Researcher: The target is a DUF1905 domain-containing protein from Nocardiaceae.

Target sequence: MLLSQAKFPPAAYRRCEAIVSDRIRFDGVLEPLTWGKNTYTIIRVPPRLVEAAELWPTRRIDGSIDGLRLNLGLNKADSTVLSGSFVYIGAGLQRRLGVAAGDLVSCEFEPADPDLVPVPEDLARAMEDASCTTVWERKGASDRRRLLMPIDNAARPQTRAERITRLVSSLIESEQTEG

Starting minibinder sequence: MKKLSPLTLALILAQVLEEAAGERLMDFFDEEGQRRVRAIFREAIREINRGITREEIVENIFERIEELSDEEQDSVIEILFLFQERVEEVRAAQ

Modelled complex:
């Protein structure tokens, strides 16, 4: 586990959650950043969003670009290369967004809560029906994200339902063995 | 002078990788994906210790990730940005 949360008192962590409700909307321009021998595609981020995110240990942001929901990390380059902070827009993300360098996109972001792991409604209902929500909630955020990945990645509803059933069964079995 | 020793660079990269900066960078992957990402940076640490320049190490990482999935590439590049940011923080503090 990272020790970054040790920089925030518990009350400040709760106040950072309240700050998350203040989403920051901005127009982002995909632009090239040359750093060393490499060229990256980036979007510059407004200072207010950077300041809000610095209250959090990871400085990650949650939101969307043109309606695509994303979690991105804030980055800085050497001040001689670029002043301010940016997010990296990789080739895969460019393809999903249908964009390239020079394009303008609508951005809406807030600081990310590293402990927030949204649960899809169908999984939440399945866990409630099986009375295993508490087992799920006792797991660490990293474990919960890893367990969600196969469900999120299922392309077909039938496969998704099977993976939900499998996860719920494992949660029930885990509770029985822990006594 | 602001140059960092190979030992210092290797320690920074090892720390960044060990902490899996931002937790979410490694949470996306199953164990096989995590091993692939760790192997890339373990090789980079070996190259640092052999005196290979930071610029060349970055180029070598880009070559190694070309055949990886988009998500794996994005994760490696985000870890690399964190590494370079930590290097600059240490250099500025000298």
């Amino acid at each position: 586990m990272l020790l970054s949360q040790a920089k925030f008192p518990p009350a400040a962590y709760r106040r950072c959650e309240a700050i998350v409700s203040d989403r920051i909307r901005f127009d982002g321009v995909l632009e090239p950043l040359t750093w060393g021998k490499n060229t990256y595609t980036i979007i510059r981020v407004p200072p207010r969003l950077v300041e809000a995110a610095e209250l959090w240990p990871t400085r990650r942001i949650d939101g969307s670009i043109d309606g695509l929901r994303l979690n991105l990390g804030l980055n800085k380059a050497d001040s001689t290369v670029l002043s301010g902070s940016f997010v990296y827009i990789g080739a895969g993300l460019q393809r999903r967004l249908g964009v390239a360098a020079g394009d303008l996109v609508s951005c809406e972001f807030e600081p990310a809560d590293p402990d927030l792991v949204p649960v899809p409604e169908d999984l939440a209902r399945a866990m409630e029906d099986a009375s295993c929500t508490t087992v799920w909630e006792r797991k660490g955020a990293s474990d919960r994200r890893r367990l969600l990945m196969p469900i999120d990645n299922a392309a077909r509803p039938q496969t998704r339902a099977e993976r939900i059933t499998r996860l719920v069964s494992s949660l029930i079995e885990s509770e029985q063995t822990e006594g | 002078m602001k140059k960092l020793s190979p030992l210092t660079l290797a320690l920074i990269l090892a720390q960044v990788l060990e902490e899996a900066a931002g937790e979410r960078l490694m949470d996306f992957f199953d164990e096989e994906g995590q091993r692939r990402v760790r192997a890339i940076f373990r090789e980079a640490i070996r190259e640092i210790n052999r005196g290979i320049t930071r610029e060349e190490i970055v180029e070598n990482i880009f070559e190694r990730i070309e055949e990886l999935s988009d998500e794996e590439q994005d994760s490696v590049i985000e870890i690399l940005f964190l590494f370079q940011e930590r290097v600059e923080e240490v250099r500025a503090a000298q």

Modeller: Every structure and every effect on binding described here comes from computation, not from measurement.

Researcher: What does L25Q do? Leu25, in the binder's second helix, only grazes the target's Arg60.

Modeller: Predicted affinity is essentially unchanged, so the starting design remains the template, the best design so far. Gln25 makes no lasting contact, though the binder's Glu23 now meets the target's Thr58. The leucine probably contributes little to the interface.

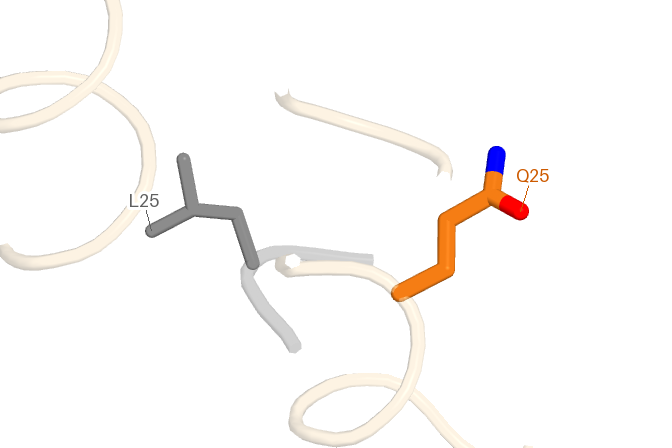
L25Q, with the old binder laid onto the new pose and no target residue near enough to draw; close-ups show old side chains in gray, new ones in orange and target residues in blue. Throughout, dashed lines are the polar contacts of just the one model drawn; the discussion ignores those that don't recur across predictions.

Researcher: And I77Y? Ile77, in the binder's fifth helix, rests against Tyr40 and Tyr88 on the target's strands.

Modeller: That is expected to hurt badly, and the mutant has no reliable bound pose. A compact, nonpolar side chain suits those aromatic rings, and the longer tyrosine may simply not fit.

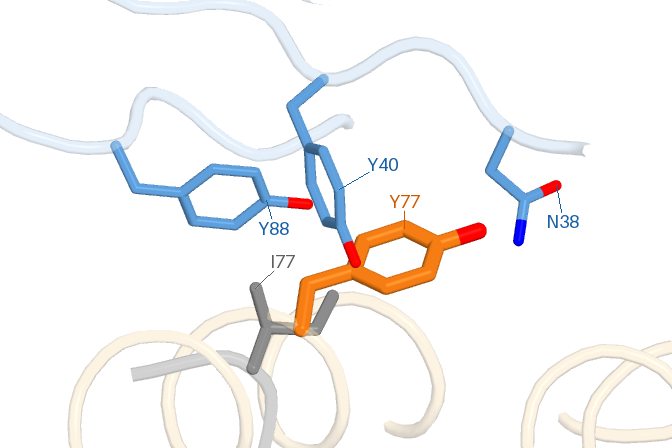
I77Y beside the target's Asn38, Tyr40 and Tyr88.

Researcher: One turn along, the binder's Phe81 nestles among the target's Trp35, Tyr40, Asn75, Phe86 and Tyr88. What about F81Y?

Modeller: Predicted affinity decreases sharply, and the binder cannot be placed with confidence. Tyrosine adds only a hydroxyl, but in this largely aromatic pocket it may lack both room and a hydrogen-bond partner.

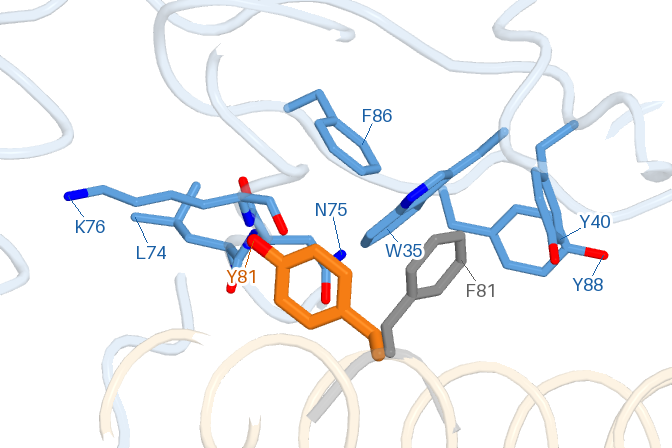
F81Y laid onto the earlier design's pose, with target residues including Trp35, Tyr40, Asn75, Phe86 and Tyr88.

Researcher: The next mutant combines R24I, F28V and E88K. The binder's Arg24 lies near the target's likewise positive Arg145, Phe28 brushes its Met149, and Glu88 is near its likewise negative Asp78.

Modeller: Together they are expected to hurt greatly, and no dependable pose emerges. Removing like-charge pairs sounds attractive, but it is not enough here. With the replacements made together, none can be singled out for blame.

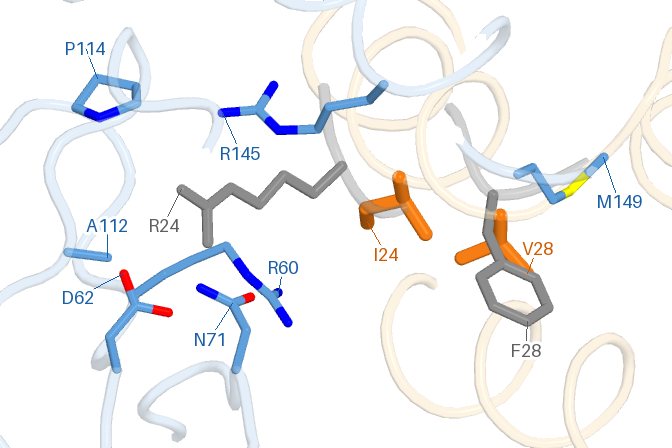
R24I and F28V laid onto the earlier design's pose, with target residues including Arg60, Asn71, Arg145 and Met149.

Researcher: What about D27S? The binder's Asp27 sits against a target helix, hydrogen-bonding to Ser142 and forming a salt bridge with Arg145.

Modeller: Predicted affinity hardly moves, and the template stays. Ser27 keeps only glancing contact with the target's Arg145 and Arg146. The aspartate's bonds seem dispensable, perhaps because exposed polar groups are about as well satisfied by water.

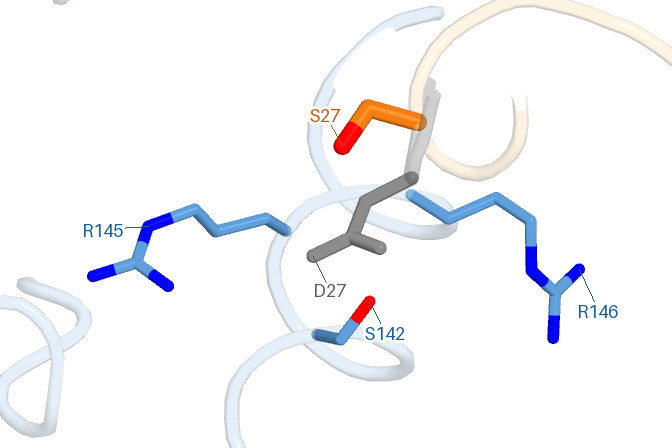
D27S with the target's Ser142, Arg145 and Arg146.

Researcher: How does F81V fare, at the binder phenylalanine in the target's aromatic pocket?

Modeller: There is a large decrease in predicted affinity, with no trustworthy pose. Valine is nonpolar but probably leaves much of the pocket empty. Alongside the tyrosine result, this suggests that the site needs both the right size and the right polarity.

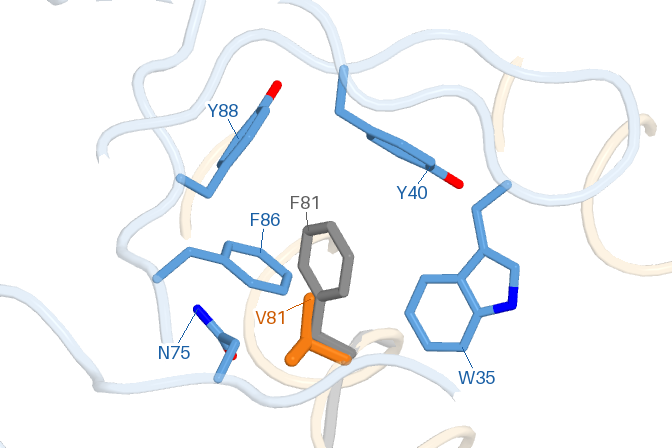
F81V laid onto the earlier design's pose, among the target's Trp35, Tyr40, Asn75, Phe86 and Tyr88.

Researcher: Now A21Q, F62H and E72D together. The binder's Ala21 and Glu72 have no persistent target contacts, while Phe62, in its fourth helix, lies against the target's Asn38 and Tyr40.

Modeller: This combination is expected to help, and it becomes the template. His62 keeps the packing and adds a hydrogen bond to Tyr40, while Gln21 and Asp72 stay clear of the target. Elsewhere, the binder's Glu23 meets the target's Thr58 and hydrogen-bonds to its Arg59 backbone, and the binder's Arg24 reaches the target's Pro114. A polar ring plausibly suits those neighbours at position 62, but no mutant isolates its effect.

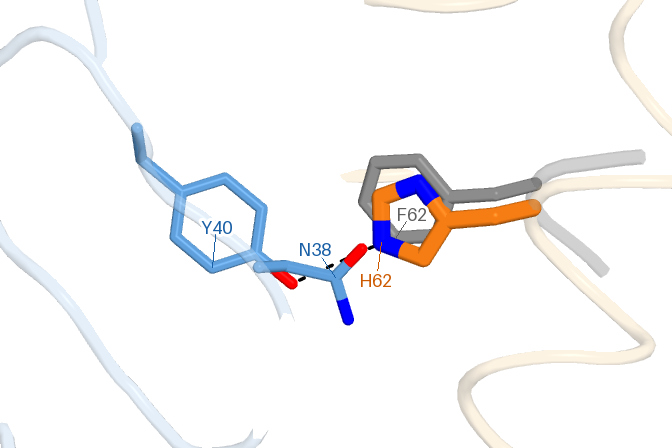
F62H beside the target's Asn38 and Tyr40.

Researcher: What does F81Y do on this template, starting from the same pocket-filling phenylalanine?

Modeller: It is again expected to hurt severely, leaving the pose uncertain. The apparent intolerance of a hydroxyl holds in both backgrounds, which points to the pocket itself.

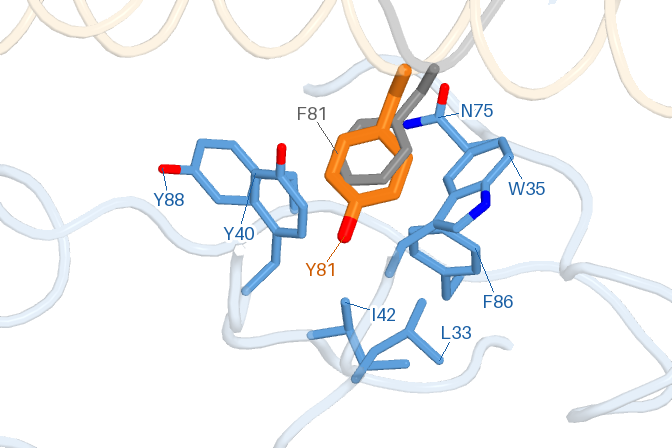
F81Y among target residues including Leu33, Trp35, Tyr40, Ile42, Phe86 and Tyr88.

Researcher: And F28S? The binder's Phe28 now leans on the target's Asn71.

Modeller: It makes no real difference to predicted affinity and is not kept. Ser28 just brushes the target's Met149. The binder's Glu23 loses its bond to the target's Arg59 backbone, and its Arg24 loses both the packing with Pro114 and a salt bridge to Asp115. Neither the ring nor those contacts seem essential in this template.

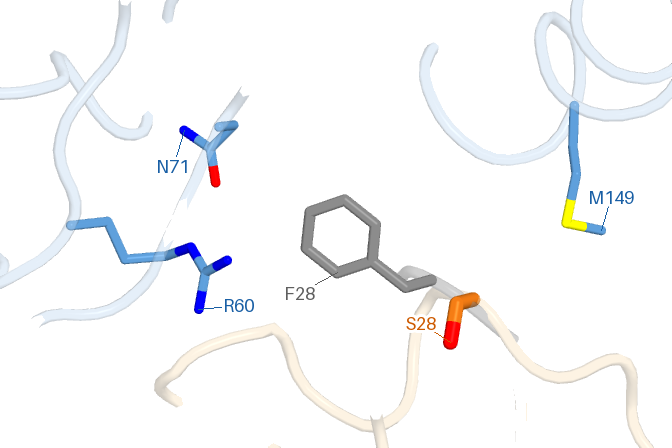
F28S with the target's Arg60, Asn71 and Met149.

Researcher: Next is E88W. Glu88, late in the binder's fifth helix, presses against Asp78 in a target loop, negative against negative.

Modeller: Predicted affinity increases substantially, and this mutant is the new template. Trp88 still lies against Asp78, probably relieving the repulsion while offering a broad surface for packing. Lysine also removes the negative charge, but its mutant carried other replacements, so we cannot tell how much charge alone matters.

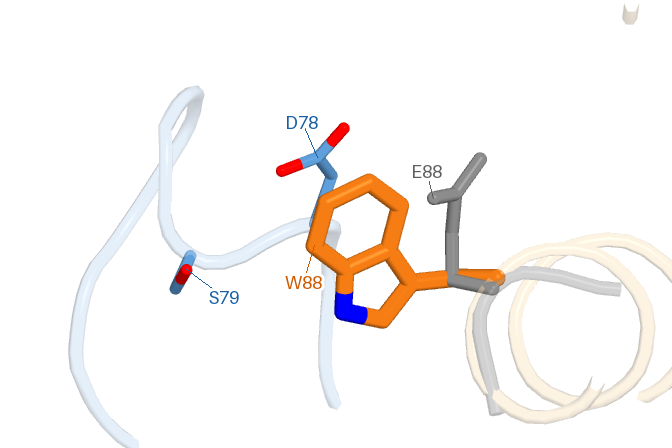
E88W beside the target's Asp78 and Ser79.

Researcher: What about R24E? The binder's Arg24 touches the target's Pro114, hydrogen-bonds to its backbone and pairs with Asp115, though it remains close to Arg145.

Modeller: The reversal is expected to hurt a great deal, so Arg24 stays. Glu24 instead lies against the target's Arg60 and Ser142, hydrogen-bonding to the serine. The binder's Asp27 loses its own bond to Ser142, and its Glu23 lets go of the target's Thr58 and Arg59. Glutamate may unsettle this whole polar network, although similar contacts are lost harmlessly in other mutants, so the size of the drop is not fully explained.

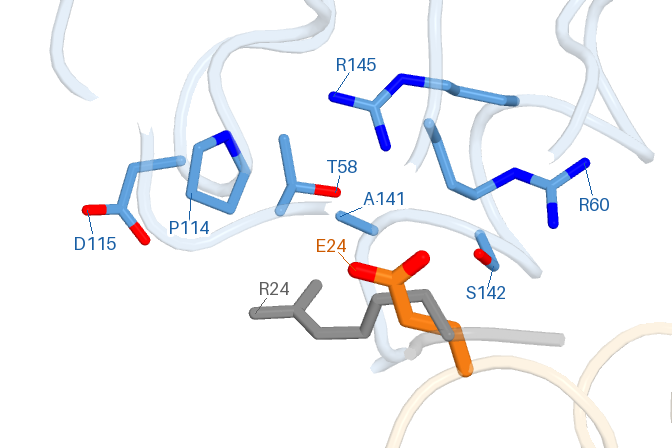
R24E with target residues including Arg60, Pro114, Asp115, Ser142 and Arg145.

Researcher: And D74E? Asp74, in the binder's fifth helix, contacts the target's Tyr88 and Gly90 and hydrogen-bonds to its Gly92 backbone.

Modeller: Predicted affinity stays about level, and the template is unchanged. Glu74 keeps those contacts and also bonds to the target's Leu93 backbone, while the binder's Trp88 picks up the target's Ser79. Either acid can apparently accept hydrogen bonds from the backbone at the start of this target helix.

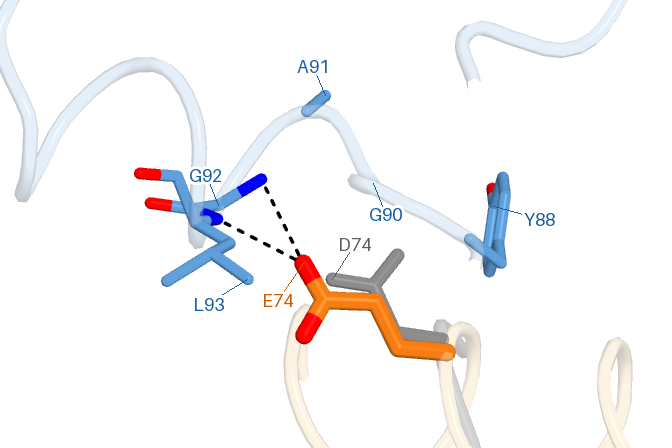
D74E with the target's Tyr88, Gly90, Ala91, Gly92 and Leu93.

Researcher: What does A20P do? Ala20, in the binder's second helix, has no stable contact with the target.

Modeller: It is expected to help, and it joins the template. Pro20 settles against the target's Pro57, and the binder's Gln21 now contacts Thr58 and Arg59, hydrogen-bonding to the latter. The binder's Glu23 gives up that loop, and its Arg24 loses the bond to the target's Pro114 backbone. Proline often disrupts helices, but here it may reshape the backbone so that both it and Gln21 meet the loop.

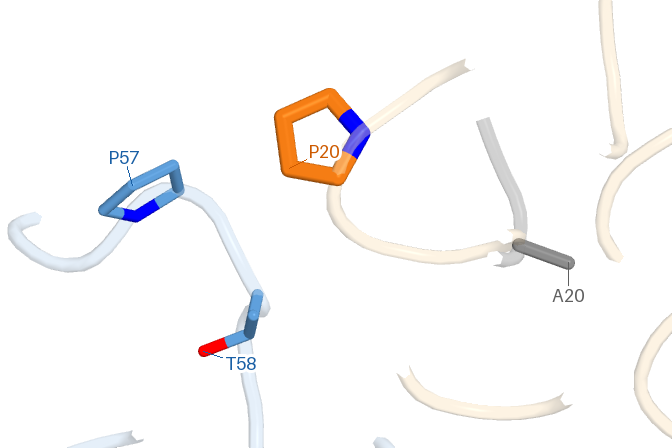
A20P beside the target's Pro57 and Thr58, with the old binder laid onto the new pose.

Researcher: How about D27Y? The binder's Asp27 has its hydrogen bond to the target's Ser142 and its salt bridge with Arg145.

Modeller: Predicted affinity decreases, so the aspartate stays. Tyr27 lies against the target's Ser142 and Arg146 without those bonds, and the binder's Trp88 loses a hydrogen bond to the target's Asp78. Since serine was tolerated in the starting design, the ring's bulk is a likelier cause than the missing charge.

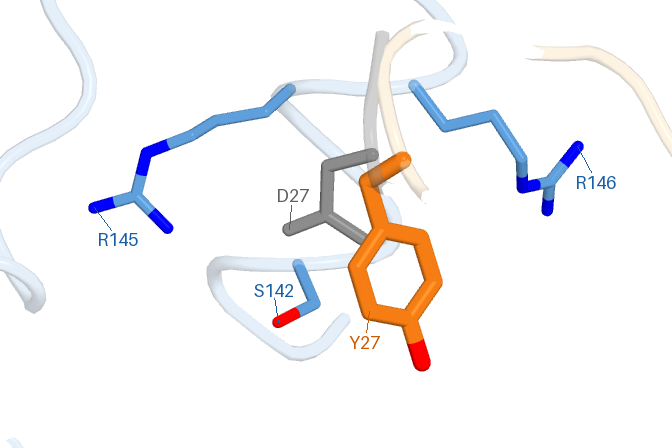
D27Y with the target's Ser142, Arg145 and Arg146.

Researcher: Then P20A, Q21M and F28S together. The binder's Pro20 touches the target's Pro57, Gln21 holds its Thr58 and Arg59, and Phe28 now rests on its Met1, Leu2 and Arg60.

Modeller: A steep decrease in predicted affinity leaves the template in place. The pose shifts: Ala20 and Ser28 make no lasting contact, and Met21 uses its backbone to bond to the target's Arg146. The binder's Arg24 and Asp27 leave the target's Thr58 and Ser142 respectively, while its Asp70 gains the target's Ala91. Undoing the helpful proline probably contributes, but the shares cannot be separated. F28S may also matter more now that the ring has different partners.

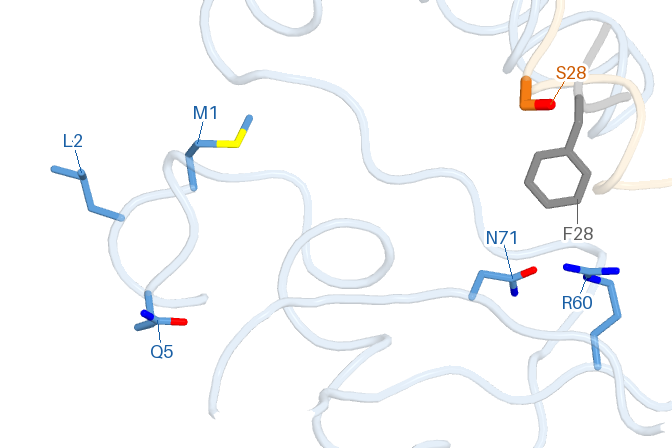
F28S with the target's Met1, Leu2, Gln5, Arg60 and Asn71.

Researcher: Which design is best overall?

Modeller: The template carrying A20P, A21Q, F62H, E72D and E88W. Its predicted affinity is far above that of the starting design, and its interface is modelled with confidence.

Final sequence: MKKLSPLTLALILAQVLEEPQGERLMDFFDEEGQRRVRAIFREAIREINRGITREEIVENIHERIEELSDEDQDSVIEILFLFQERVWEVRAAQ

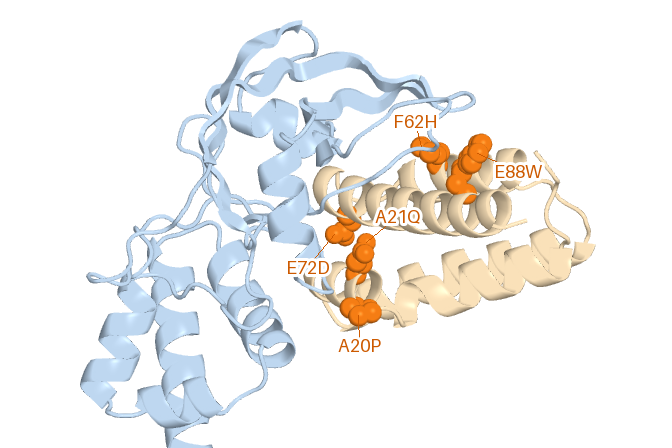
The whole final complex, with the target in pale blue, the binder in pale orange and side chains that differ from the start as orange spheres.

Researcher: So what does this target want from a binder?

Modeller: The predictions favor a closely fitted nonpolar centre, with the binder's Phe81 in the aromatic pocket and Ile77 against the target's Tyr40 and Tyr88. Around it, they favor tryptophan over glutamate at binder position 88, facing the target's Asp78, and Pro20 with Gln21 along the target's Pro57 to Arg59 loop. The binder's His62 offers the target's Tyr40 a hydrogen bond, though its individual benefit is unproven, and either acid serves at binder position 74.

They also favor keeping the binder's Arg24 despite its positive neighbours, and a small side chain at 27. Position 25 looks forgiving, while tolerance at 28 may depend on the pose. The binder replacements predicted to be worth avoiding are tyrosine at 27, 77 or 81, valine at 81 and glutamate at 24.